Designing an antibody Fv against the toxin RelE

The starting design is an antibody Fv whose heavy chain (HC) and light chain (LC) sit against a mostly helical face of the addiction module toxin RelE, from unclassified Candidatus Omnitrophota. All structures and binding outcomes here come from computation, not measurement.

Target: MLNYYENFLVYKGAHYAVYFHAETKDSSIVNEYFERCDDVAQASLLFLVKTMADIGHIYNENKFRIEDRQNKIYCFKPREERFFCFFFTGKKIIITSAYTKKKQKLDRHELKKAIQIRREYSS

Starting design: VH: DVQLQESGPGLVKPSQSLSLTCSVTGYSSRYSPYWSWIRQFPGNKLEWMGYIKYKDRKSFNPSLKSRFSITRDTSKNQFFLKLNSVTTEDTATYYCTRLQVLGFVKDFWGQGTSVTVSS VL: DIQLTQTTSSLSASLGDRVTISCRASQDLGFALNWYQQKPDGTVKLLIYYIGMLLSGVPSRFTASGSGRDYSLAISNLEQEDIATYFCQQFEDYPKTFGGGTKLEIK

In silico complex, binder last:
Amino acid sequence: MLNYYENFLVYKGAHYAVYFHAETKDSSIVNEYFERCDDVAQASLLFLVKTMADIGHIYNENKFRIEDRQNKIYCFKPREERFFCFFFTGKKIIITSAYTKKKQKLDRHELKKAIQIRREYSS
Amino acid sequence: DVQLQESGPGLVKPSQSLSLTCSVTGYSSRYSPYWSWIRQFPGNKLEWMGYIKYKDRKSFNPSLKSRFSITRDTSKNQFFLKLNSVTTEDTATYYCTRLQVLGFVKDFWGQGTSVTVSS
Amino acid sequence: DIQLTQTTSSLSASLGDRVTISCRASQDLGFALNWYQQKPDGTVKLLIYYIGMLLSGVPSRFTASGSGRDYSLAISNLEQEDIATYFCQQFEDYPKTFGGGTKLEIK
């Protein structure tokens, strides 16, 4: 497994360091997604990420929750955006992928993408 | 650290165009910041004029209509303001700014450059 | 456009005091409100981003609170260096707008 995510730090706090998953040392699809968000959505994600990284938990399920218990995929929920993530070794959180929520229900196709990305981190 | 410096004419005649340059030094970041122009009128009122960011995405204050544009030259670490058809109401101190959100939130402002629109 | 009203244009206080600067919005901003400090020499700094994110190098005696339409910046243990004009600024909706400013003077 290559550690390309190390080039895409989002925030490093007392409990966790949070990164975007990267496909190469120079490219990250989810980072590109974030860059296309407006500043209010970016600020909302950063606030949730900072809270998780510094405090170690977010109890409000409208802001952060587990979406797949079998594969341990969680989701940051800033505004209408959904950023899937998982807890990785060494007190790291990897944000795998994101989408804009259009419907009330979880997008299962997008969840499957996040699961597939997490499997790349299994040795 | 990042430093920003505005440059351009301090005096512009009505109906002409105002052009300002913001020169950025001291840092290169892989995170795409917001490059903005903000002006402060006599009496201290601040007005956000607009920004340019990643892949030249732009957002402008509608009060400026089509008079205002921002461009940038990444090879020189510069971005530019052009304001057409100026009037005395455009007399202000003009600031360029750089806001970074990813990593740590970081904000940098230039010193400001005074522009007077007068005959 | 979202209007921000800082009803107090000028405040005087003593060293060591706690002051609160108010900002009222014409609509709900959620957390999309910033606080800026402008020193007498004209230099401007962002103090607090997205209501709760204190920028690096900003003393912890600066705090912000509020939700909906009512926001405040509190400064405790006032120091001489806190002489400045303080502006709120919203980015919930475009165009971004600023409050009129509150000038803080130390007696």

Numbering is sequential along each chain, not by an antibody scheme. Binder residues carry HC or LC, and unprefixed residues are the target's. The HC loops reach N7 to Y11 and E32 to Q42, while the LC covers A43 to F47 and touches R79. Both chains meet at D39. Each variant is compared with its parent, the best design so far.

1. Does HC L102N, in CDR-H3, undermine what the parent does well? No, it is predicted to build on it. Leucine packs against F20 and F34. Asparagine keeps F34 and hydrogen-bonds to N31 and E35, suggesting that this partly polar site suits an amide. Although HC V101 loses L46, this variant becomes the parent.

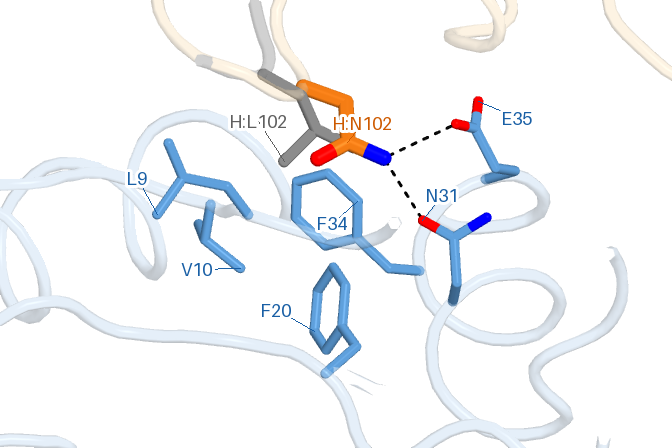
HC L102N near F20, N31, F34 and E35, with the old side chain gray, the new one orange and target residues blue. Dashes in these pictures mark polar contacts in a single prediction; only those that persist from model to model count as bonds in the text.

2. Does HC N102T + LC E92L + LC Y94K, in the CDR3 loops, compromise binding? Yes, severely in the prediction. Threonine trades N31, E35 and F34 for L46. Leucine reduces the R79 salt bridge to a backbone hydrogen bond, while lysine turns a D39 hydrogen bond into a salt bridge. The blame cannot be divided, and the parent stays.

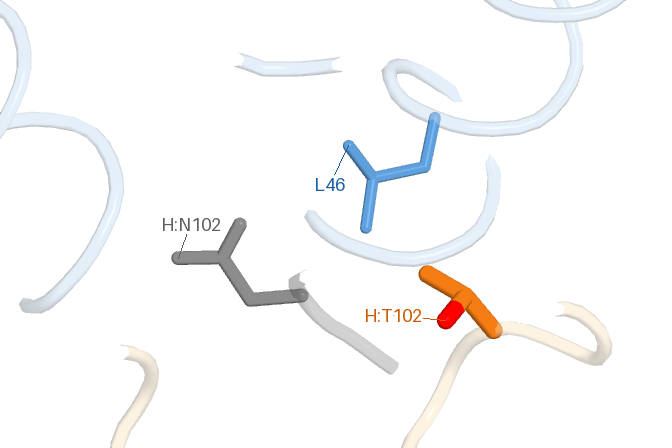
HC N102T beside L46, with the old binder laid onto the new pose.

3. Is HC V105W, in CDR-H3, positive, negative or null for affinity? Strongly negative, the model predicts. Valine only grazes L46. Tryptophan packs on A43, but the pose shifts, bringing contacts with C37 and D38 while CDR-H1 lets go of N7 and L9. The large ring probably lacks room.

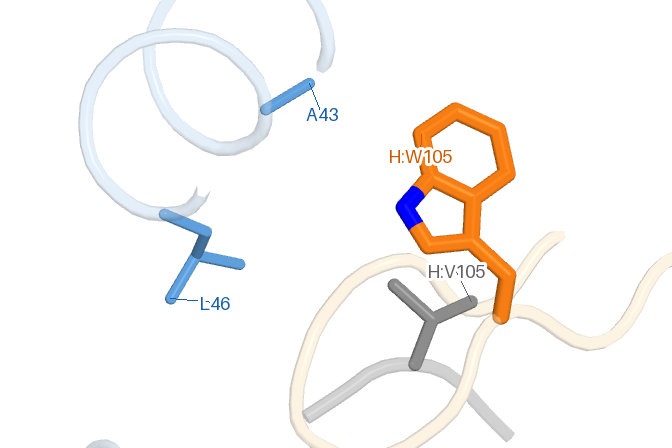
HC V105W with A43 and L46.

4. Does the LC F91Y variant lose affinity? Yes, a large loss is predicted. This CDR-L3 phenylalanine rests on D39, V40 and A43, and with tyrosine no reliable pose emerges. The site may be too snug for an added polar hydroxyl.

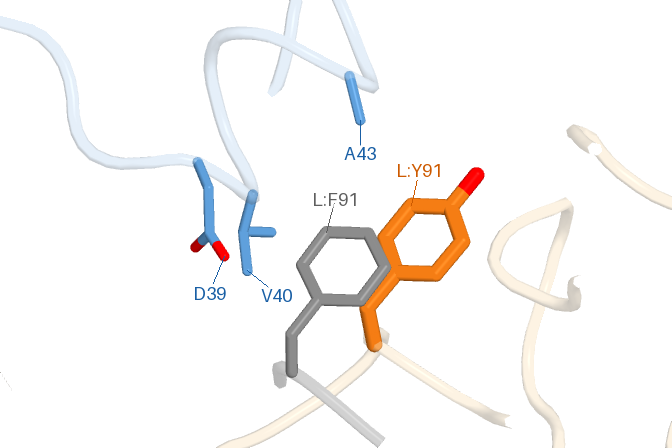
LC F91Y with D39, V40 and A43.

5. Does binding rise after HC Y34H, in CDR-H1? No, predicted binding stays about level. Tyrosine packs on and hydrogen-bonds to D39 and Q42. Histidine still hydrogen-bonds to both and packs on D39, so a smaller polar ring seems sufficient. The parent is kept.

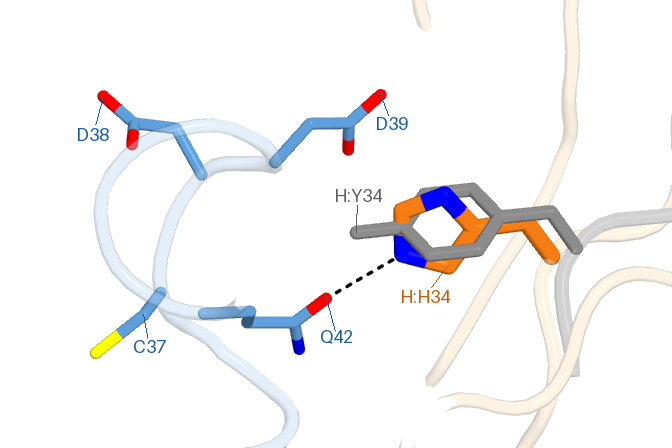
HC Y34H with C37, D38, D39 and Q42.

6. Is HC K53R, in CDR-H2, tolerated? Yes, and computed affinity even improves. Both side chains hydrogen-bond to the backbone of E35 and C37. Elsewhere, LC M53 gains K50 and HC Y54 loses its hydrogen bond to E32. Arginine may suit backbone carbonyls better, but the contacts do not clearly explain the gain. The mutation is carried forward.

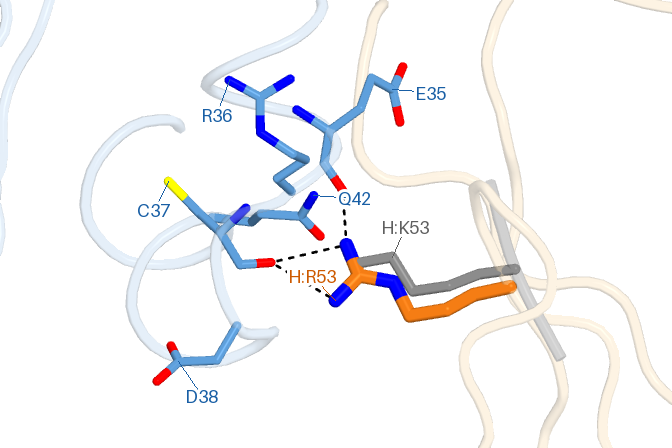
HC K53R with the stretch from E35 to D38, and Q42.

7. Does HC V101E + LC F31D + LC K96F undermine the parent's hold? Yes, the prediction is far worse, with no dependable pose. In the parent, these CDR-H3, CDR-L1 and CDR-L3 residues respectively pack on Q42, pack on F47 and pair with D39. Adding acids and removing a base plausibly suits this acidic region poorly, though no single culprit is isolated.

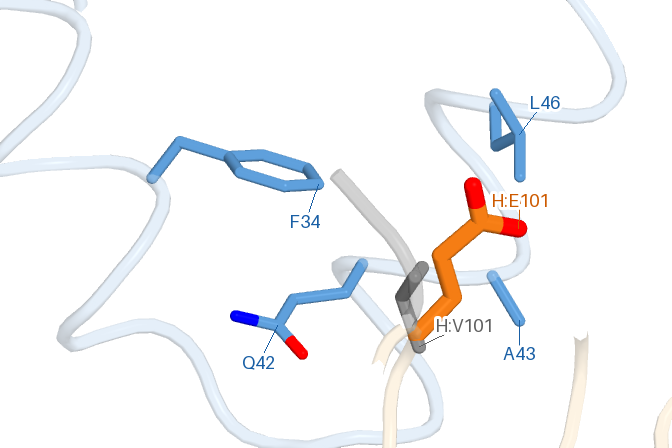
HC V101E near F34, Q42, A43 and L46, with the variant laid onto the parent's pose.

8. Does HC V101K, in CDR-H3, compromise binding? Yes, it is predicted to do so badly. Where valine packs on Q42, lysine forms a salt bridge with D39 and touches L46. However, HC N102 loses E35 and HC F104 loses L46. Burying a charge here may cost more than the bridge repays.

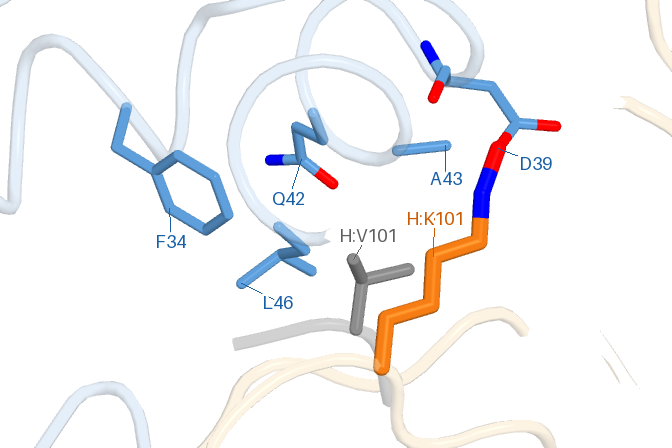
HC V101K with F34, D39, Q42 and L46.

9. How does HC Y31F + HC Y34K + HC V101L rate for affinity? Positive, by the prediction. In CDR-H1, phenylalanine trades a hydrogen bond to the L9 backbone for packing on F8 and N31, while lysine bridges to D39 and keeps the Q42 hydrogen bond. In CDR-H3, leucine extends valine's packing to F34 and L46. HC R30 gains D26 and HC Y51 gains D39.

The E35 and L46 contacts lost with HC V101K also go here, so their loss alone seems unlikely to explain that result. The mutations share the credit and form the new parent.

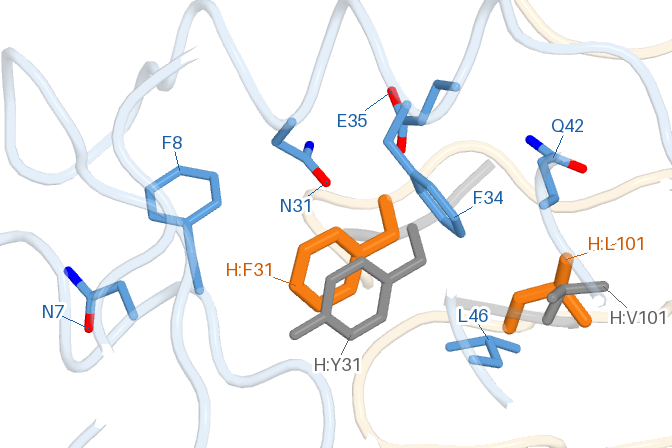
HC Y31F and HC V101L with F8, N31, F34, Q42 and L46.

10. Does HC K55E + LC E92Y + LC Y94F lose affinity? No, predicted affinity is roughly preserved. In CDR-H2, glutamate pairs with R36, where lysine has no lasting contact. In CDR-L3, the R79 salt bridge and a D39 hydrogen bond fade to glancing contacts. Gains and losses may cancel, or all may be minor. The parent remains.

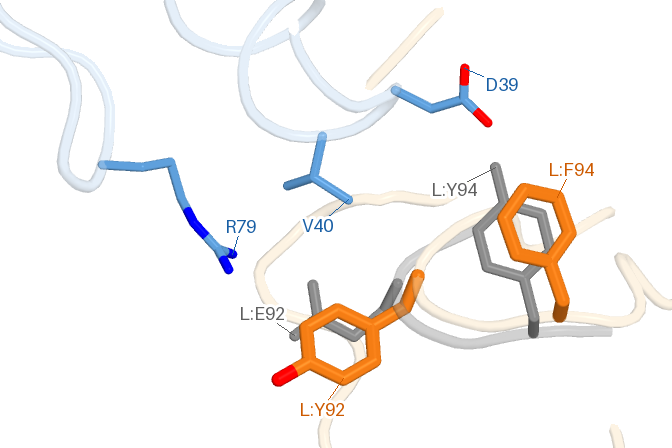
LC E92Y and LC Y94F with D39, V40 and R79.

11. Does binding rise after LC A32P + LC F91M + LC Y94S? No, it falls in the model. In CDR-L1, proline loses alanine's faint touch on V40. In CDR-L3, methionine keeps D39 but loses V40 and A43, and serine gives up tyrosine's D39 hydrogen bond. Thinner packing is a likely cause, though the mutations are not separated.

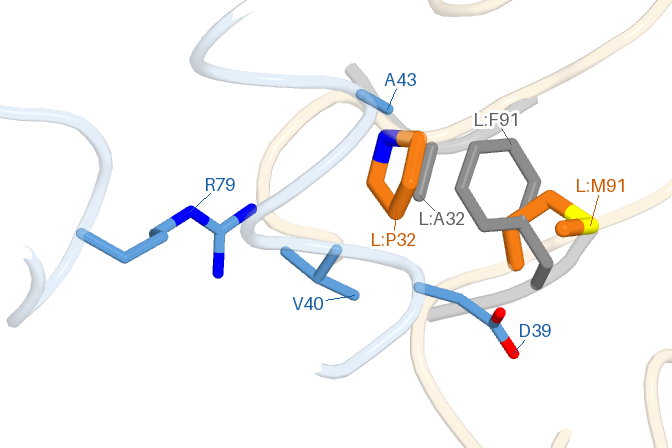
LC F91M and LC A32P with D39, V40, A43 and R79.

12. Is HC R30K + HC K34A + HC R57V tolerated? No, predicted affinity drops. In CDR-H1, lysine stays near N7 and F8 but loses arginine's links to K25 and D26, and alanine abandons D39 and Q42. In CDR-H2, valine cannot keep arginine's hydrogen bond to the R36 backbone. HC Y51 also loses D39. Together, these polar contacts appear to matter.

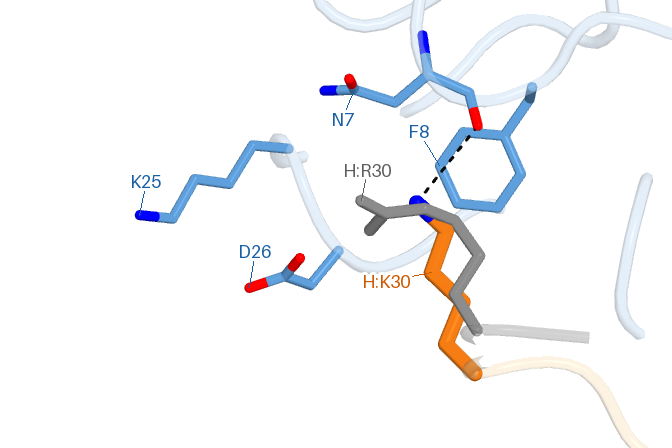
HC R30K with N7, F8, K25 and D26.

13. Does LC K96Y, in CDR-L3, undermine the parent? No, it is predicted to keep pace. Tyrosine replaces the D39 salt bridge with a hydrogen bond and packing, while LC Y94 loses its bond to D39. With HC K34 also pairing with D39, a charge here seems optional. The parent is retained.

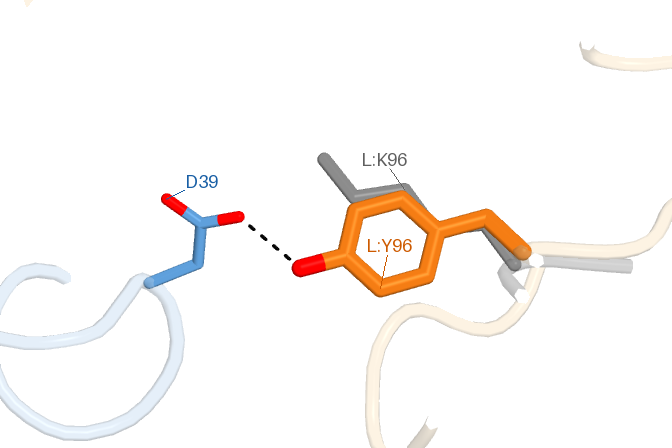
LC K96Y beside D39.

14. Does LC Y94F alone compromise binding? No, it about matches the parent in the model and is not adopted. Without its hydroxyl, this CDR-L3 ring only brushes D39. The lost hydrogen bond apparently adds little, perhaps because D39 has other partners.

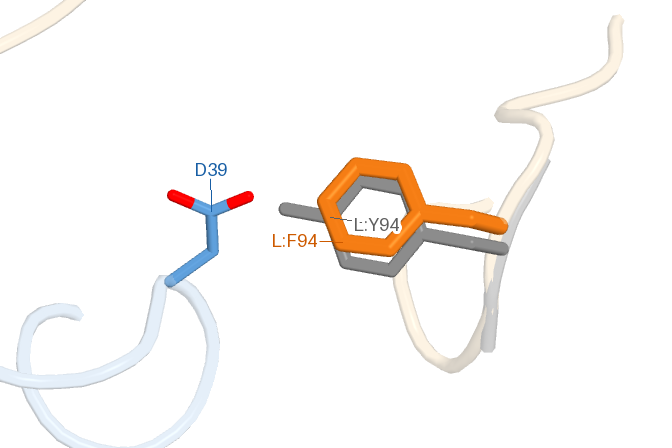
LC Y94F beside D39.

15. Is LC F91H, in CDR-L3, positive, negative or null for affinity? Negative, according to the prediction. Histidine loses the packing on D39 and only skims V40 and A43. Together with the tyrosine and methionine variants, this suggests a site fitted to a nonpolar ring of phenylalanine's size.

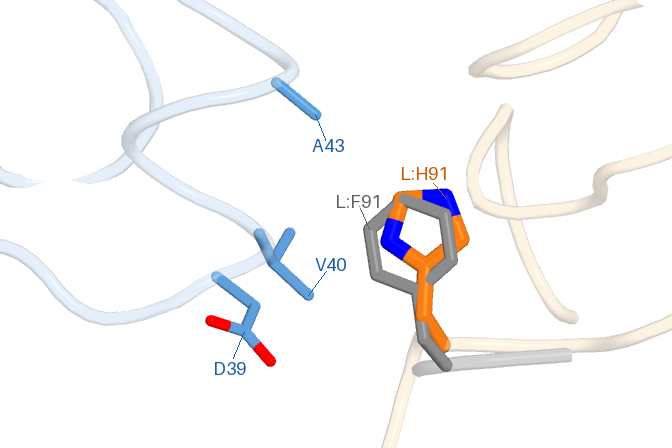
LC F91H with D39, V40 and A43.

16. Does HC K55E alone lose affinity? No, computed affinity holds about steady. Unlike the disengaged lysine, this CDR-H2 glutamate again packs against R36 and forms a salt bridge. The pair may be too exposed to water to add much, and the parent stays.

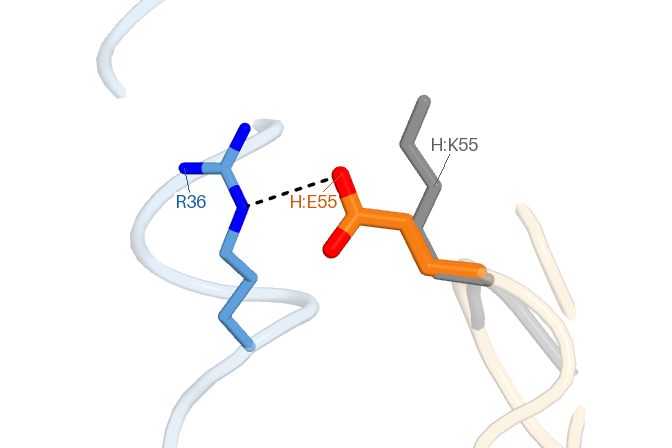
HC K55E beside R36.

17. Does binding rise after LC M53I, in CDR-L2? No, it is predicted to stay roughly flat. Isoleucine keeps methionine's packing on L46 and F47 but loses K50. HC F104 regains L46, while HC G103 loses its backbone bond to V10. Either hydrophobic side chain seems adequate, and the parent stands.

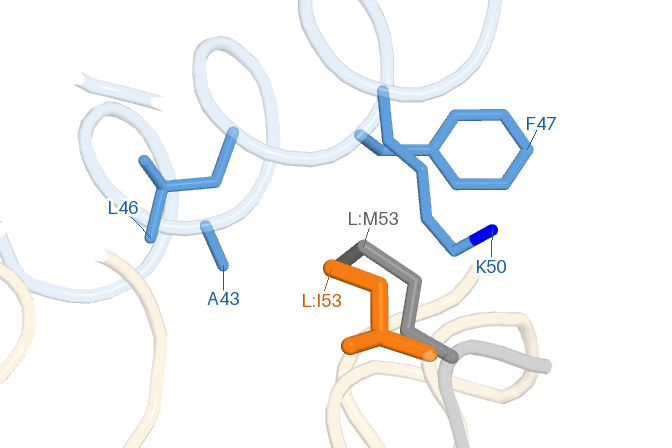
LC M53I with A43, L46, F47 and K50.

The best design overall is variant 9, which carries HC Y31F + HC Y34K + HC K53R + HC V101L + HC L102N and an unchanged LC. It is predicted to bind far better than the start, with a confidently modelled interface.

Final design: VH: DVQLQESGPGLVKPSQSLSLTCSVTGYSSRFSPKWSWIRQFPGNKLEWMGYIRYKDRKSFNPSLKSRFSITRDTSKNQFFLKLNSVTTEDTATYYCTRLQLNGFVKDFWGQGTSVTVSS VL: DIQLTQTTSSLSASLGDRVTISCRASQDLGFALNWYQQKPDGTVKLLIYYIGMLLSGVPSRFTASGSGRDYSLAISNLEQEDIATYFCQQFEDYPKTFGGGTKLEIK

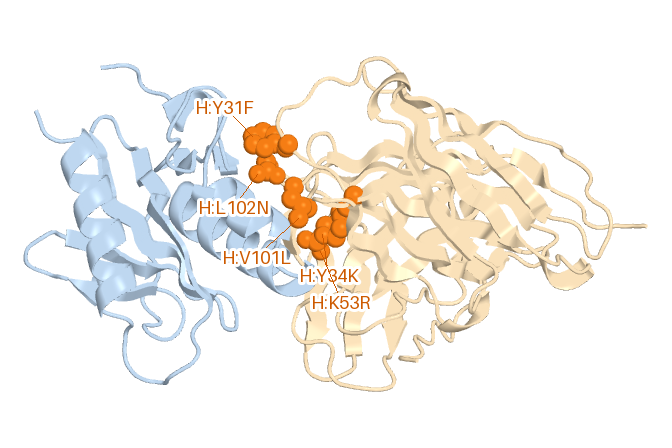
The final complex, with the target pale blue, the binder pale orange and side chains that differ from the start as orange spheres.

What does this target want from a binder? The predictions favor positive charges and hydrogen-bond donors around D39, supplied by HC K34, HC Y51, HC R53 and LC K96, although tyrosine can replace the last. They favor an amide at HC 102 facing N31 and arginine at HC 53 facing the E35 and C37 backbone. HC R30 pairs with D26, while HC G103 and HC F104 bond to the backbone at V10.

Nonpolar packing completes the modelled interface. Phenylalanine is preferred at LC 91, over V40 and A43. HC L101 against F34 and L46 and HC F31 against F8 belong to the favored combination, while LC F31, LC Y50 and LC M53 cover F47.

The predictions argue against charge at HC 101, tryptophan's bulk at HC 105, polar rings at LC 91, and stripping the basic side chains of CDR-H1 and CDR-H2 together. A salt bridge to R36 or the hydroxyl of LC Y94 makes little computed difference.